The target was a secreted protein from Aspergillaceae: MYQLKQLALLSFMLLSVSATKDAKKTTVGIETTESSRGLDVVLDDCHDVEEDETFTISVRKYCRVFTGPMCTGRNTLLSPGDHSNDEPVPIESIYCHSKRPF

The starting nanobody, numbered sequentially along its chain, was: EVQLVESGGGVVQPGGSLRLSCAASGFTEDYIMMYWYRQAAGIERELIASISSSGITKYADSVKGRFTISRDNSENTMYLQMNSLRAEDTGLYYCVKLDPDPSDPSGFEFVAHWGQGTLVTVSS

This is the structural model for those sequences.
């Protein structure tokens, strides 16, 4: 019984721990007039973006940005690199691909 | 060709429950997102629940705690369990599936497929 201590580890999350490592992620740079930060996003998964008005997005993978939450609305594919706009863009979610196009 | 068929709509009293199903047919083993939208008369469609390909769920505030989205990959079916139904939940409920666009040679474009909708009426 015994395993209760081990199950402390269980916090439990035998479900979570079946992915024995963190899911693969990439860092997305987000710049507004007030701030600049990195956002870690899980590859091949949809992530909401909290910043309302973004001037520059920096991506290390091919990522698709969306005007709505949960990958809804109009979207644009961004190649790896910095993407800047003179006017703020209302980006609400992002999806970054793990595989390369070629 | 991807086709989505909703079922499970009907008339129910306030406080009641319904379980909606969305059966997907056609080829796609992978998808990006699946959604439930609803539309009441004279109102824009409202996104109410989503589930990602990795199983992450999100809900609109108006349904959080009362509705549960789930999916059964072995049957290509998504569900919406609706509990504690209210009159304002009345509307046409659509399932939506966001897939990779097979016509895109890059493999990065998405395409959304919409069902025809199933009607939910909550009336006393």
């Amino acid at each position: 019984m015994y395993q209760l201590k081990q199950l402390a580890l269980l916090s439990f999350m035998l479900l979570s721990v079946s992915a024995t490592k963190d899911a693969k992620k990439t860092t997305v740079g987000i710049e507004t007039t007030e701030s600049s930060r990195g956002l870690d996003v899980v590859l091949d998964d949809c992530h909401d973006v909290e910043e309302d008005e973004t001037f520059t997005i920096s991506v290390r993978k091919y990522c698709r940005v969306f005007t709505g939450p949960m990958c809804t609305g109009r979207n644009t594919l961004l190649s790896p690199g910095d993407h800047s706009n003179d006017e703020p863009v209302p980006i609400e979610s992002i999806y970054c691909h793990s595989k390369r196009p070629f | 060709e991807v086709q989505l068929v909703e079922s499970g709509g009907g008339v129910v009293q306030p406080g009641g429950s319904l379980r909606l199903s969305c059966a997907a047919s056609g080829f796609t083993e992978d998808y990006i997102m699946m959604y439930w939208y609803r539309q009441a008369a004279g109102i824009e469609r409202e996104l109410i629940a989503s589930i990602s390909s990795s199983g992450i769920t999100k809900y609109a505030d108006s349904v959080k705690g009362r509705f549960t989205i789930s999916r059964d990959n072995s049957e290509n079916t998504m569900y919406l369990q609706m509990n504690s139904l209210r009159a304002e939940d009345t509307g046409l409920y659509y399932c939506v599936k966001l897939d990779p666009d097979p016509s895109d040679p890059s493999g990065f474009e998405f395409v959304a497929h919409w069902g025809q909708g199933t009607l939910v009426t909550v009336s006393s």

Every structure here was computed, and every statement about binding was inferred from those models rather than measured.

Round 1 made three changes to the binder, S53I in CDR2 and F108G and F110L in CDR3, and came out ahead in the prediction. I53 packed against target D44, which serine had only grazed. G108 kept a backbone hydrogen bond to target R64 but gave up the ring's contacts with Y62, L77, H97 and P101. L110 stayed against target R64, left F66, Y95 and H97, and met N75 through packing and a backbone hydrogen bond.

The pose shifted, moving binder S54 from target D45 to the backbone of D44 and breaking the salt bridges from binder K58 and E109 to target D48 and R64. Smaller CDR3 side chains may have allowed a better seating, though no single change could be credited. This design became the reference.

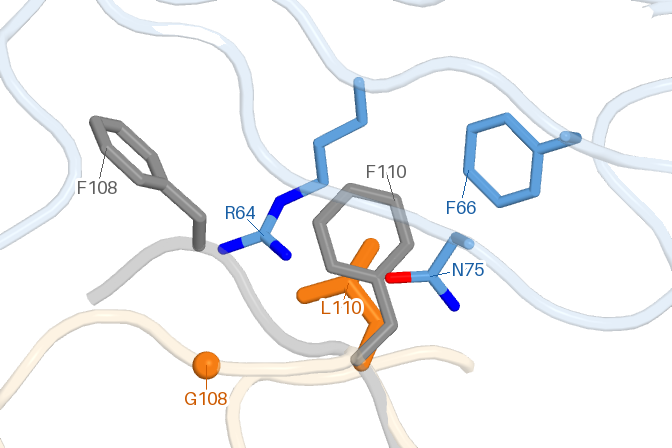
F108G and F110L near target R64, F66 and N75, with the old binder laid onto the new pose, old side chains in gray, new ones in orange and target residues in blue. In every panel, a dashed line is a polar contact in that particular model; only those that persist from model to model count as bonds in the text.

Round 2 tried L110V and brought a large predicted loss. Leucine had lain against target R64 and N75, whereas the valine variant could not be placed reliably. Valine is shorter and branches next to the backbone, so it may have lacked the reach or shape for this spot.

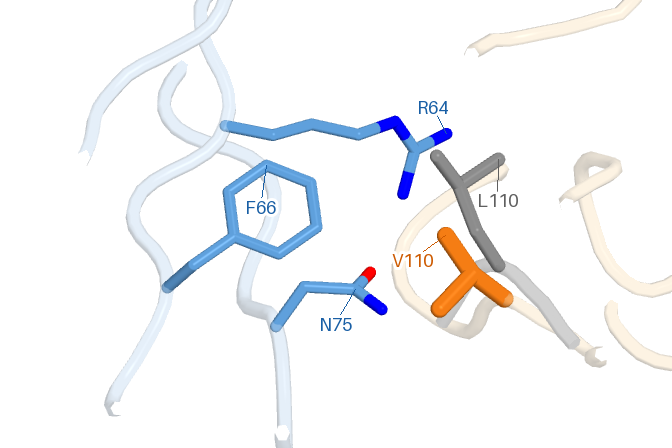
L110V laid onto the reference pose, beside target R64, F66 and N75.

Round 3 combined I32L, S52R and G107V, one in each CDR, and was strongly disfavored by the calculation. In the reference, I32 packed against target Y95, S52 hydrogen-bonded to target D45 and the D44 backbone, and the G107 backbone bonded to target R64. No dependable pose remained. Arginine might seem suited to aspartates, but it may not have fitted where serine sat, and either companion change could also have hurt.

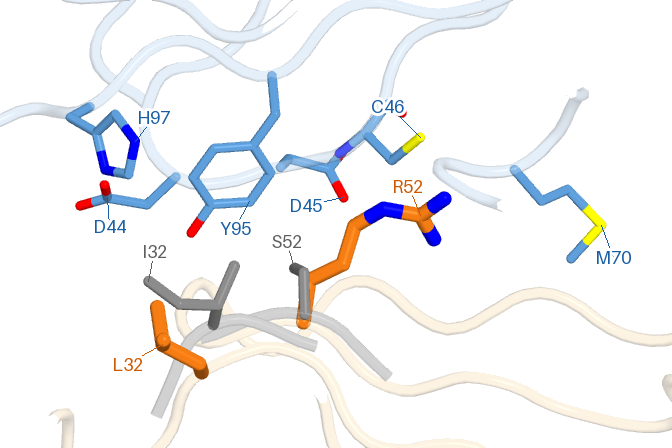
S52R and I32L laid onto the reference pose, near target D44, D45, Y95 and H97.

With S52H, G107W and L110E, round 4 came out far behind in the prediction. The model no longer settled on a binding arrangement. Rings had replaced the small residues that bonded to target D44, D45 and R64, and a charge had replaced the leucine against R64 and N75. Any attraction between the new glutamate and target R64 was evidently insufficient.

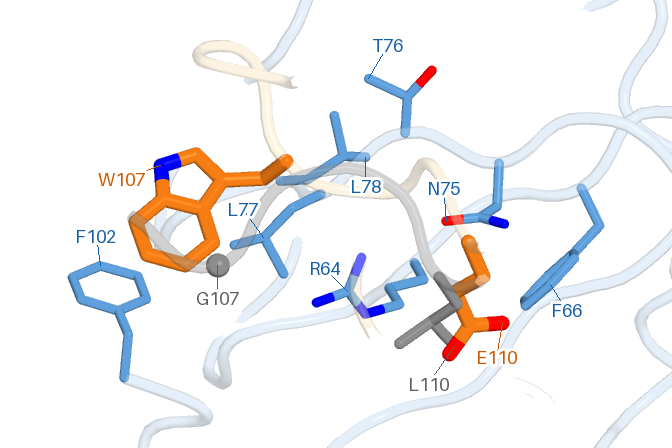
G107W and L110E laid onto the reference pose, with target R64, F66, N75 and L77.

Round 5 paired I32M with E109D in CDR3, for a predicted loss. M32 traded packing against target Y95 for a backbone hydrogen bond, while D109 left target N75 and only brushed R64. Binder D30 and Y31 gained contacts with target H97, F66 and Y95, but binder I53 lost its packing and S54 its hydrogen bonds at target D44. CDR1 may have engaged at the expense of CDR2.

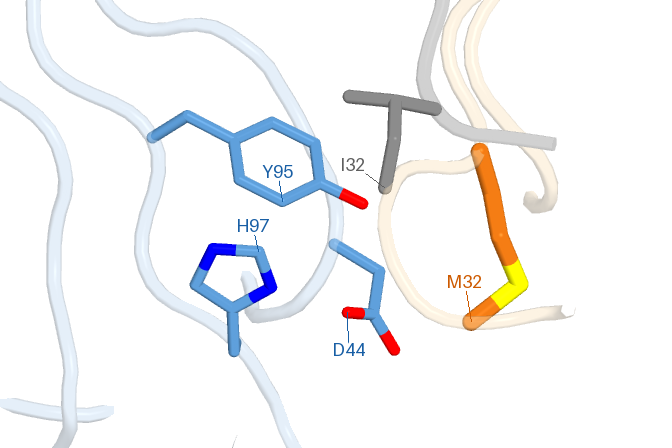
I32M with target D44, Y95 and H97.

Round 6 restored the starting phenylalanine through L110F, and the calculation strongly disfavored it. Leucine's contacts with target R64 and N75 gave way to an uncertain placement. The starting design had accommodated this ring, so its cost apparently depended on the changes at binder positions 53 and 108. In this setting, both a larger and a smaller hydrophobic residue fared worse than leucine.

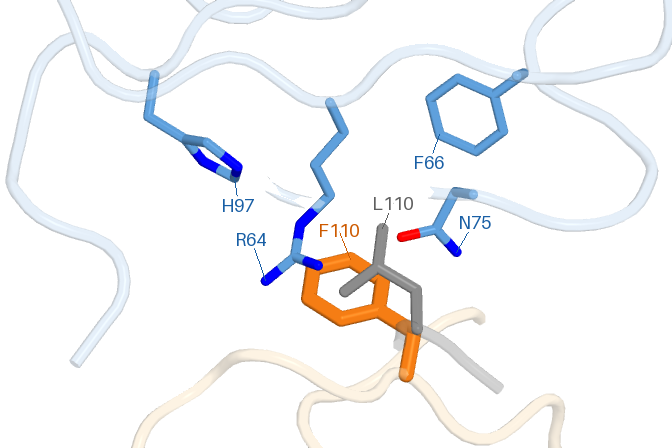
L110F among target R64, F66, N75 and H97.

S54D and E109T, in round 7, produced a large predicted loss. S54 had hydrogen-bonded to the backbone of target D44, and E109 had rested on target N75, but the variant had no trustworthy pose. A carboxylate beside target D44 and D45 could plausibly have been repelled, although the threonine's share was unknown.

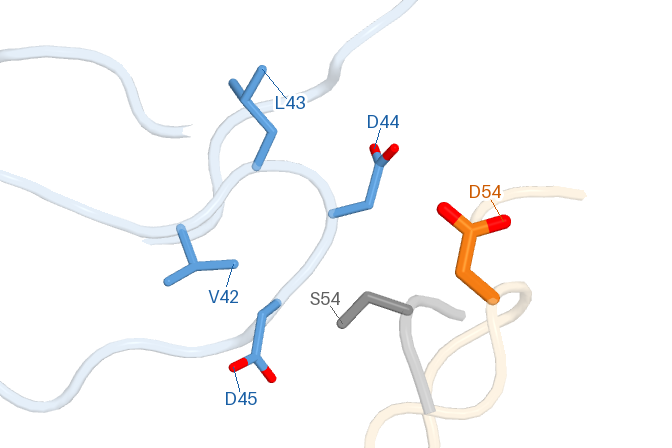
S54D beside target V42, L43, D44 and D45.

Round 8 made E109D alone and came out about level in the prediction, so the reference stayed. The shorter side chain lost the packing against target N75 and found no lasting replacement. That contact therefore seemed dispensable, which pointed to I32M as the likelier source of the loss in round 5.

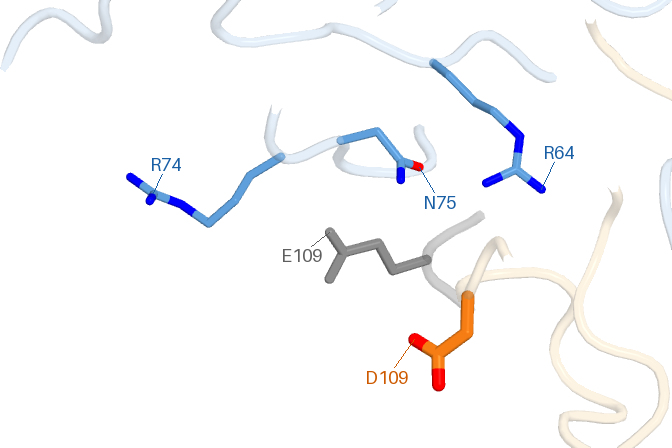
E109D near target R64, R74 and N75.

Round 9 joined I56R in CDR2 to G107W and was disfavored by the calculation. R56 kept the packing against target D45 and added a salt bridge. W107 reached target R100, P101 and F102, but the backbone hydrogen bonds from binder positions 107 and 108 to target R64 disappeared. The new side-chain contacts may have been worth less than that close backbone approach.

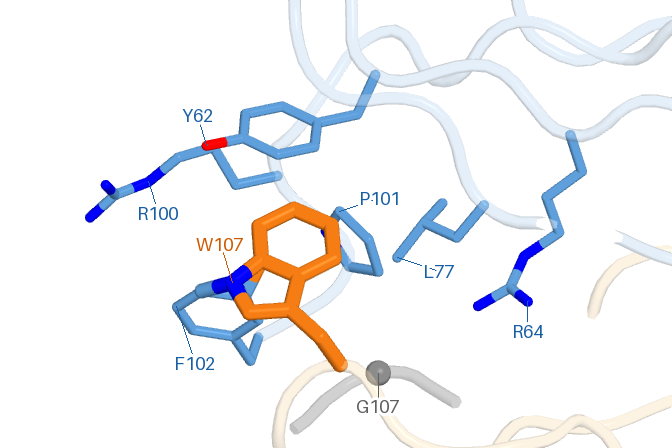
G107W with target R64, R100, P101 and F102.

In round 10, the CDR3 change L98P came out far behind in the prediction. Leucine had packed against target F66, and with proline the model found no convincing complex. Proline restricts the backbone and lacks an amide hydrogen, so it may have distorted the base of the loop as well as removing a hydrophobic contact.

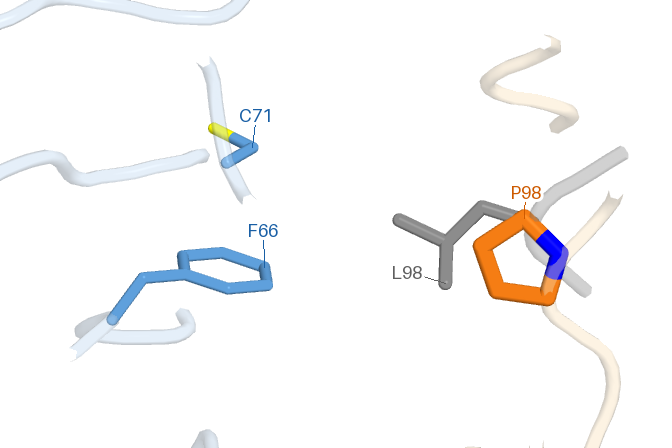
L98P near target F66 and C71.

Round 11 introduced I32V and Y35W in CDR1 together with S52R, and the predicted loss was large. Y35 had hydrogen-bonded to the backbone of target M70 and C71, while I32 met target Y95 and S52 met D44 and D45. The variant's position was unresolved. Tryptophan lacks tyrosine's hydroxyl, offering one explanation, but S52R had also been present when the pose was lost in round 3.

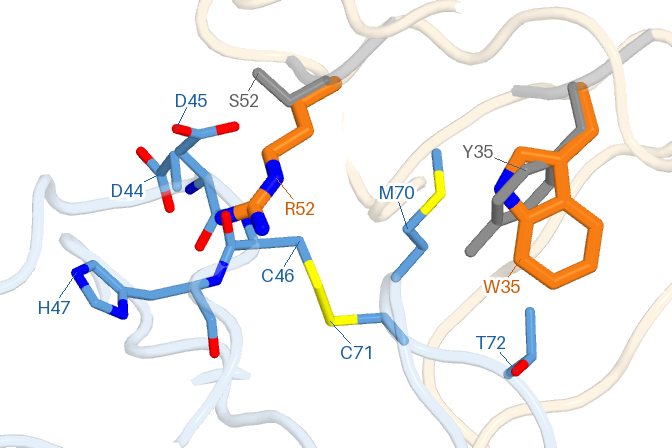
Y35W and S52R laid onto the reference pose, near target D44, D45, M70 and C71.

The calculation strongly disfavored Y35L with G107K in round 12. The original residues had bonded to the target's M70 and C71 backbone and to R64, and no reliable pose survived their replacement. Leucine cannot supply a side-chain hydrogen bond, and lysine would bring bulk and positive charge near target R64. Either could have contributed.

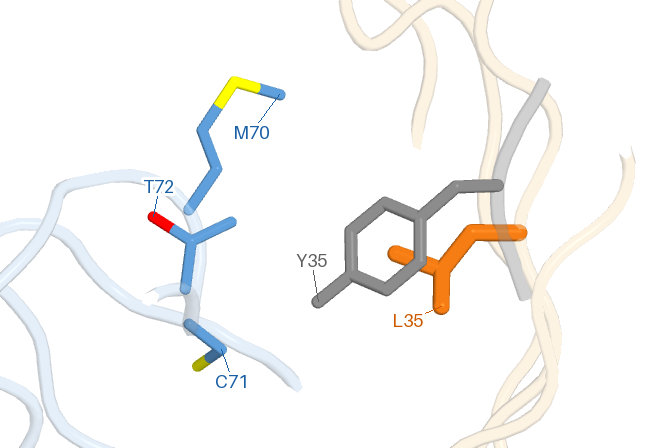
Y35L beside target M70, C71 and T72.

Round 13 tested I32L with S103D in CDR3 and fell far behind in the prediction. I32 had rested against target Y95, S103 had made no persistent contact, and the variant could not be positioned with confidence. Altered branching at position 32 might have spoiled the packing, but a new charge could also have disturbed CDR3 without touching the target.

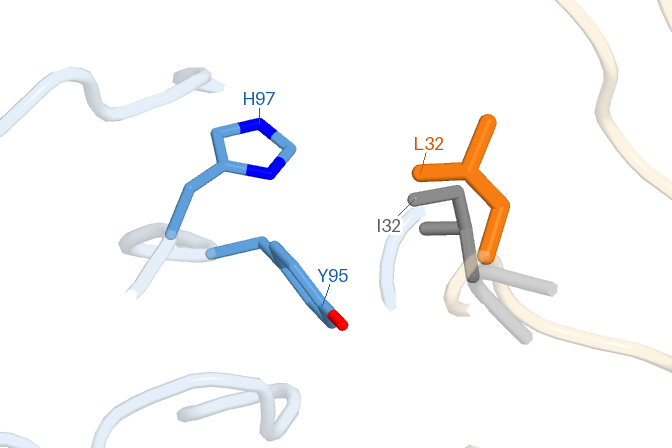
I32L with target Y95 and H97.

Round 14 made I56G and yielded a predicted gain. Isoleucine had packed against target D45, whereas glycine hardly reached it, so the contacts alone did not explain the result. Removing a hydrophobic group beside a carboxylate, or freeing the CDR2 backbone, may have helped. This variant became the reference.

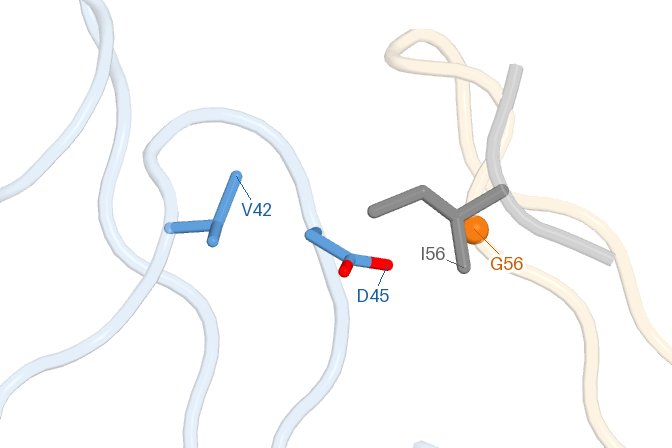
I56G near target V42 and D45.

Round 15 brought together Y35R, S54R and the CDR3 change P105L, for a large predicted loss. R35 still bonded to the backbone of target C71 but lost M70 and T72. R54 kept the backbone-to-backbone bond with target D44 while losing the bond from serine's hydroxyl. L105, like proline, only skimmed target F102. New contacts from binder I32 to target Y95 and binder M33 to target C71 did not compensate, suggesting that the lost hydroxyls mattered.

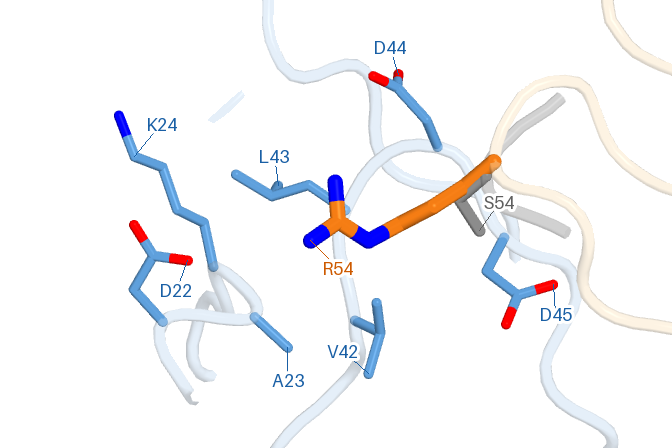
S54R with target K24, V42, D44 and D45.

G108S and A112L, both in CDR3, left the prediction essentially unchanged in round 16. S108 preserved the backbone bond to target R64, and position 112 made no stable contact either way. Binder K58 and E109 gained salt bridges to target D48 and R74, and binder L98 gained packing on target F66, while binder L110 lost its packing on F66 and N75. These shifts may have offset one another, and neither change was kept.

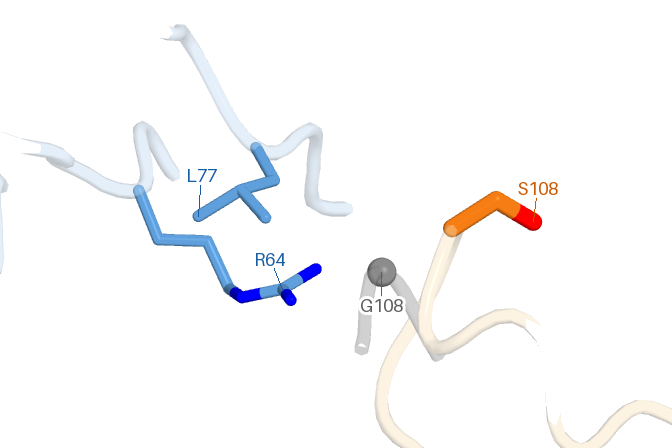
G108S beside target R64 and L77.

Round 17 paired S52M with G108E and was heavily disfavored by the calculation. S52 had bonded to target D44 and D45, and G108 to target R64, but the variant lacked a credible pose. Methionine, like arginine and histidine earlier, replaced a small hydroxyl-bearing residue with something bulkier. The pattern suggested a need for serine at position 52, although it was never changed alone.

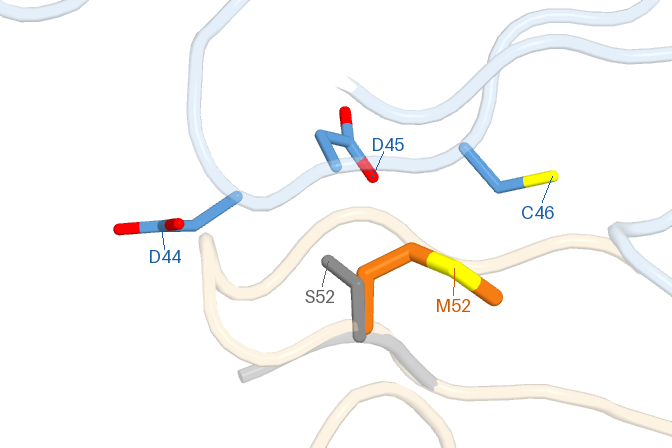
S52M laid onto the reference pose, beside target D44, D45 and C46.

Round 18, with S50M in CDR2 and S106V in CDR3, came out behind in the prediction. M50 packed against target C46 and M70, where serine had only grazed M70. V106 remained at the fringe of target L77 and F102. The contacts did not account for the loss, and added packing was no guarantee of a gain.

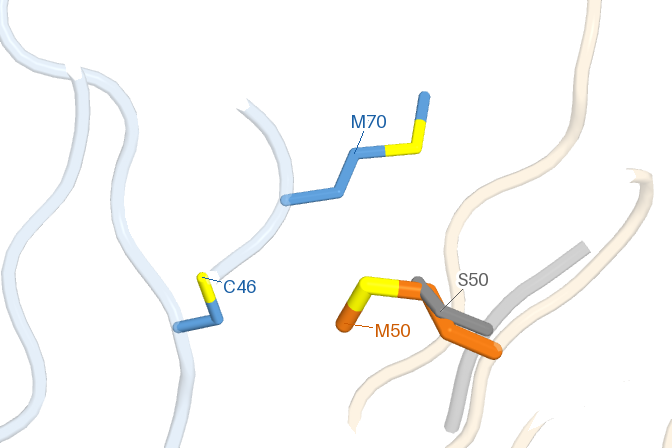
S50M with target C46 and M70.

Round 19 combined I53S with P100V in CDR3 and was favored by the calculation. The restored serine exchanged packing against target D44 for a hydrogen bond to target Y95. V100 lightly touched target R64, H97 and P101, where proline had made no lasting contact. The hydrogen bond, a less constrained loop or both may have helped, and both changes were kept.

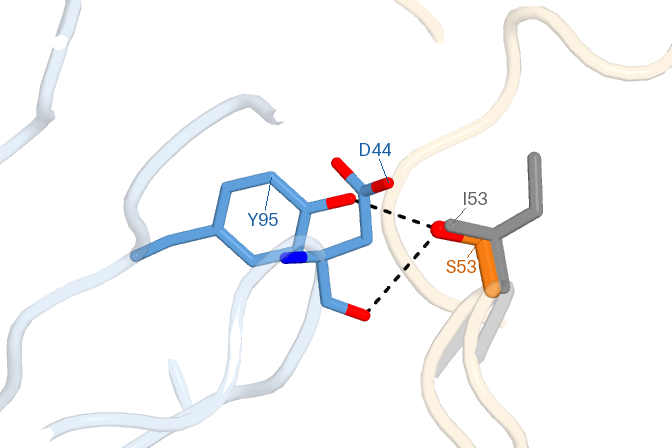
I53S with target D44 and Y95.

The round 19 design was the best overall. It differed from the start by I56G, P100V, F108G and F110L, came out far ahead of it in the prediction, and had a confidently modelled interface.

Its sequence was: EVQLVESGGGVVQPGGSLRLSCAASGFTEDYIMMYWYRQAAGIERELIASISSSGGTKYADSVKGRFTISRDNSENTMYLQMNSLRAEDTGLYYCVKLDVDPSDPSGGELVAHWGQGTLVTVSS

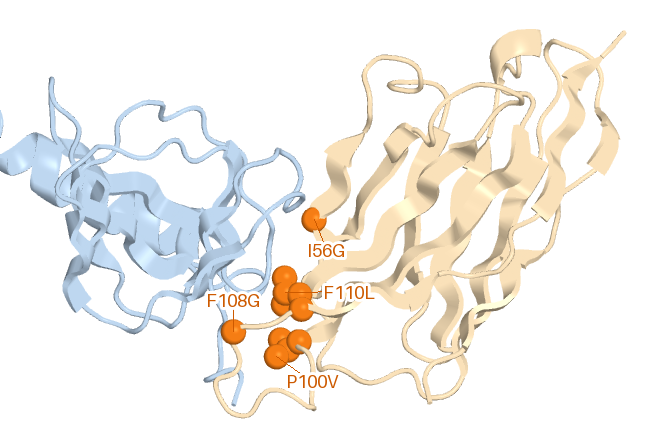
The whole final complex, with the target in pale blue, the binder in pale orange and side chains that differ from the start as orange spheres.

Against this target, the predictions favored small residues where the binder's loops approached closely. In CDR2 that meant serines at 52 and 54 to hydrogen-bond with the target's acidic D44 and D45 segment, serine at 53 facing target Y95, and glycine at 56. In CDR3 it meant glycine at 107 and glycine or serine at 108, with their backbones bonded to target R64. Binder position 109 tolerated either acidic residue.

Around these, the predictions favored hydrophobic side chains of particular shapes: binder L110 against target R64, F66 and N75, binder I32 against target Y95 and H97, and leucine over proline at 98. Binder Y35 supplied a hydroxyl to the backbone of target M70 and C71. Binder M33, L47 and K58 completed the interface around target C46, D48, M70 and C71, but were never varied.

The clearest changes to avoid were valine or phenylalanine at 110 and proline at 98, each tested alone. Combined changes also argued, less directly, against replacing I32 or Y35 and against adding bulk or charge at 52, 54 or 107, even where an opposite charge on the target looked inviting.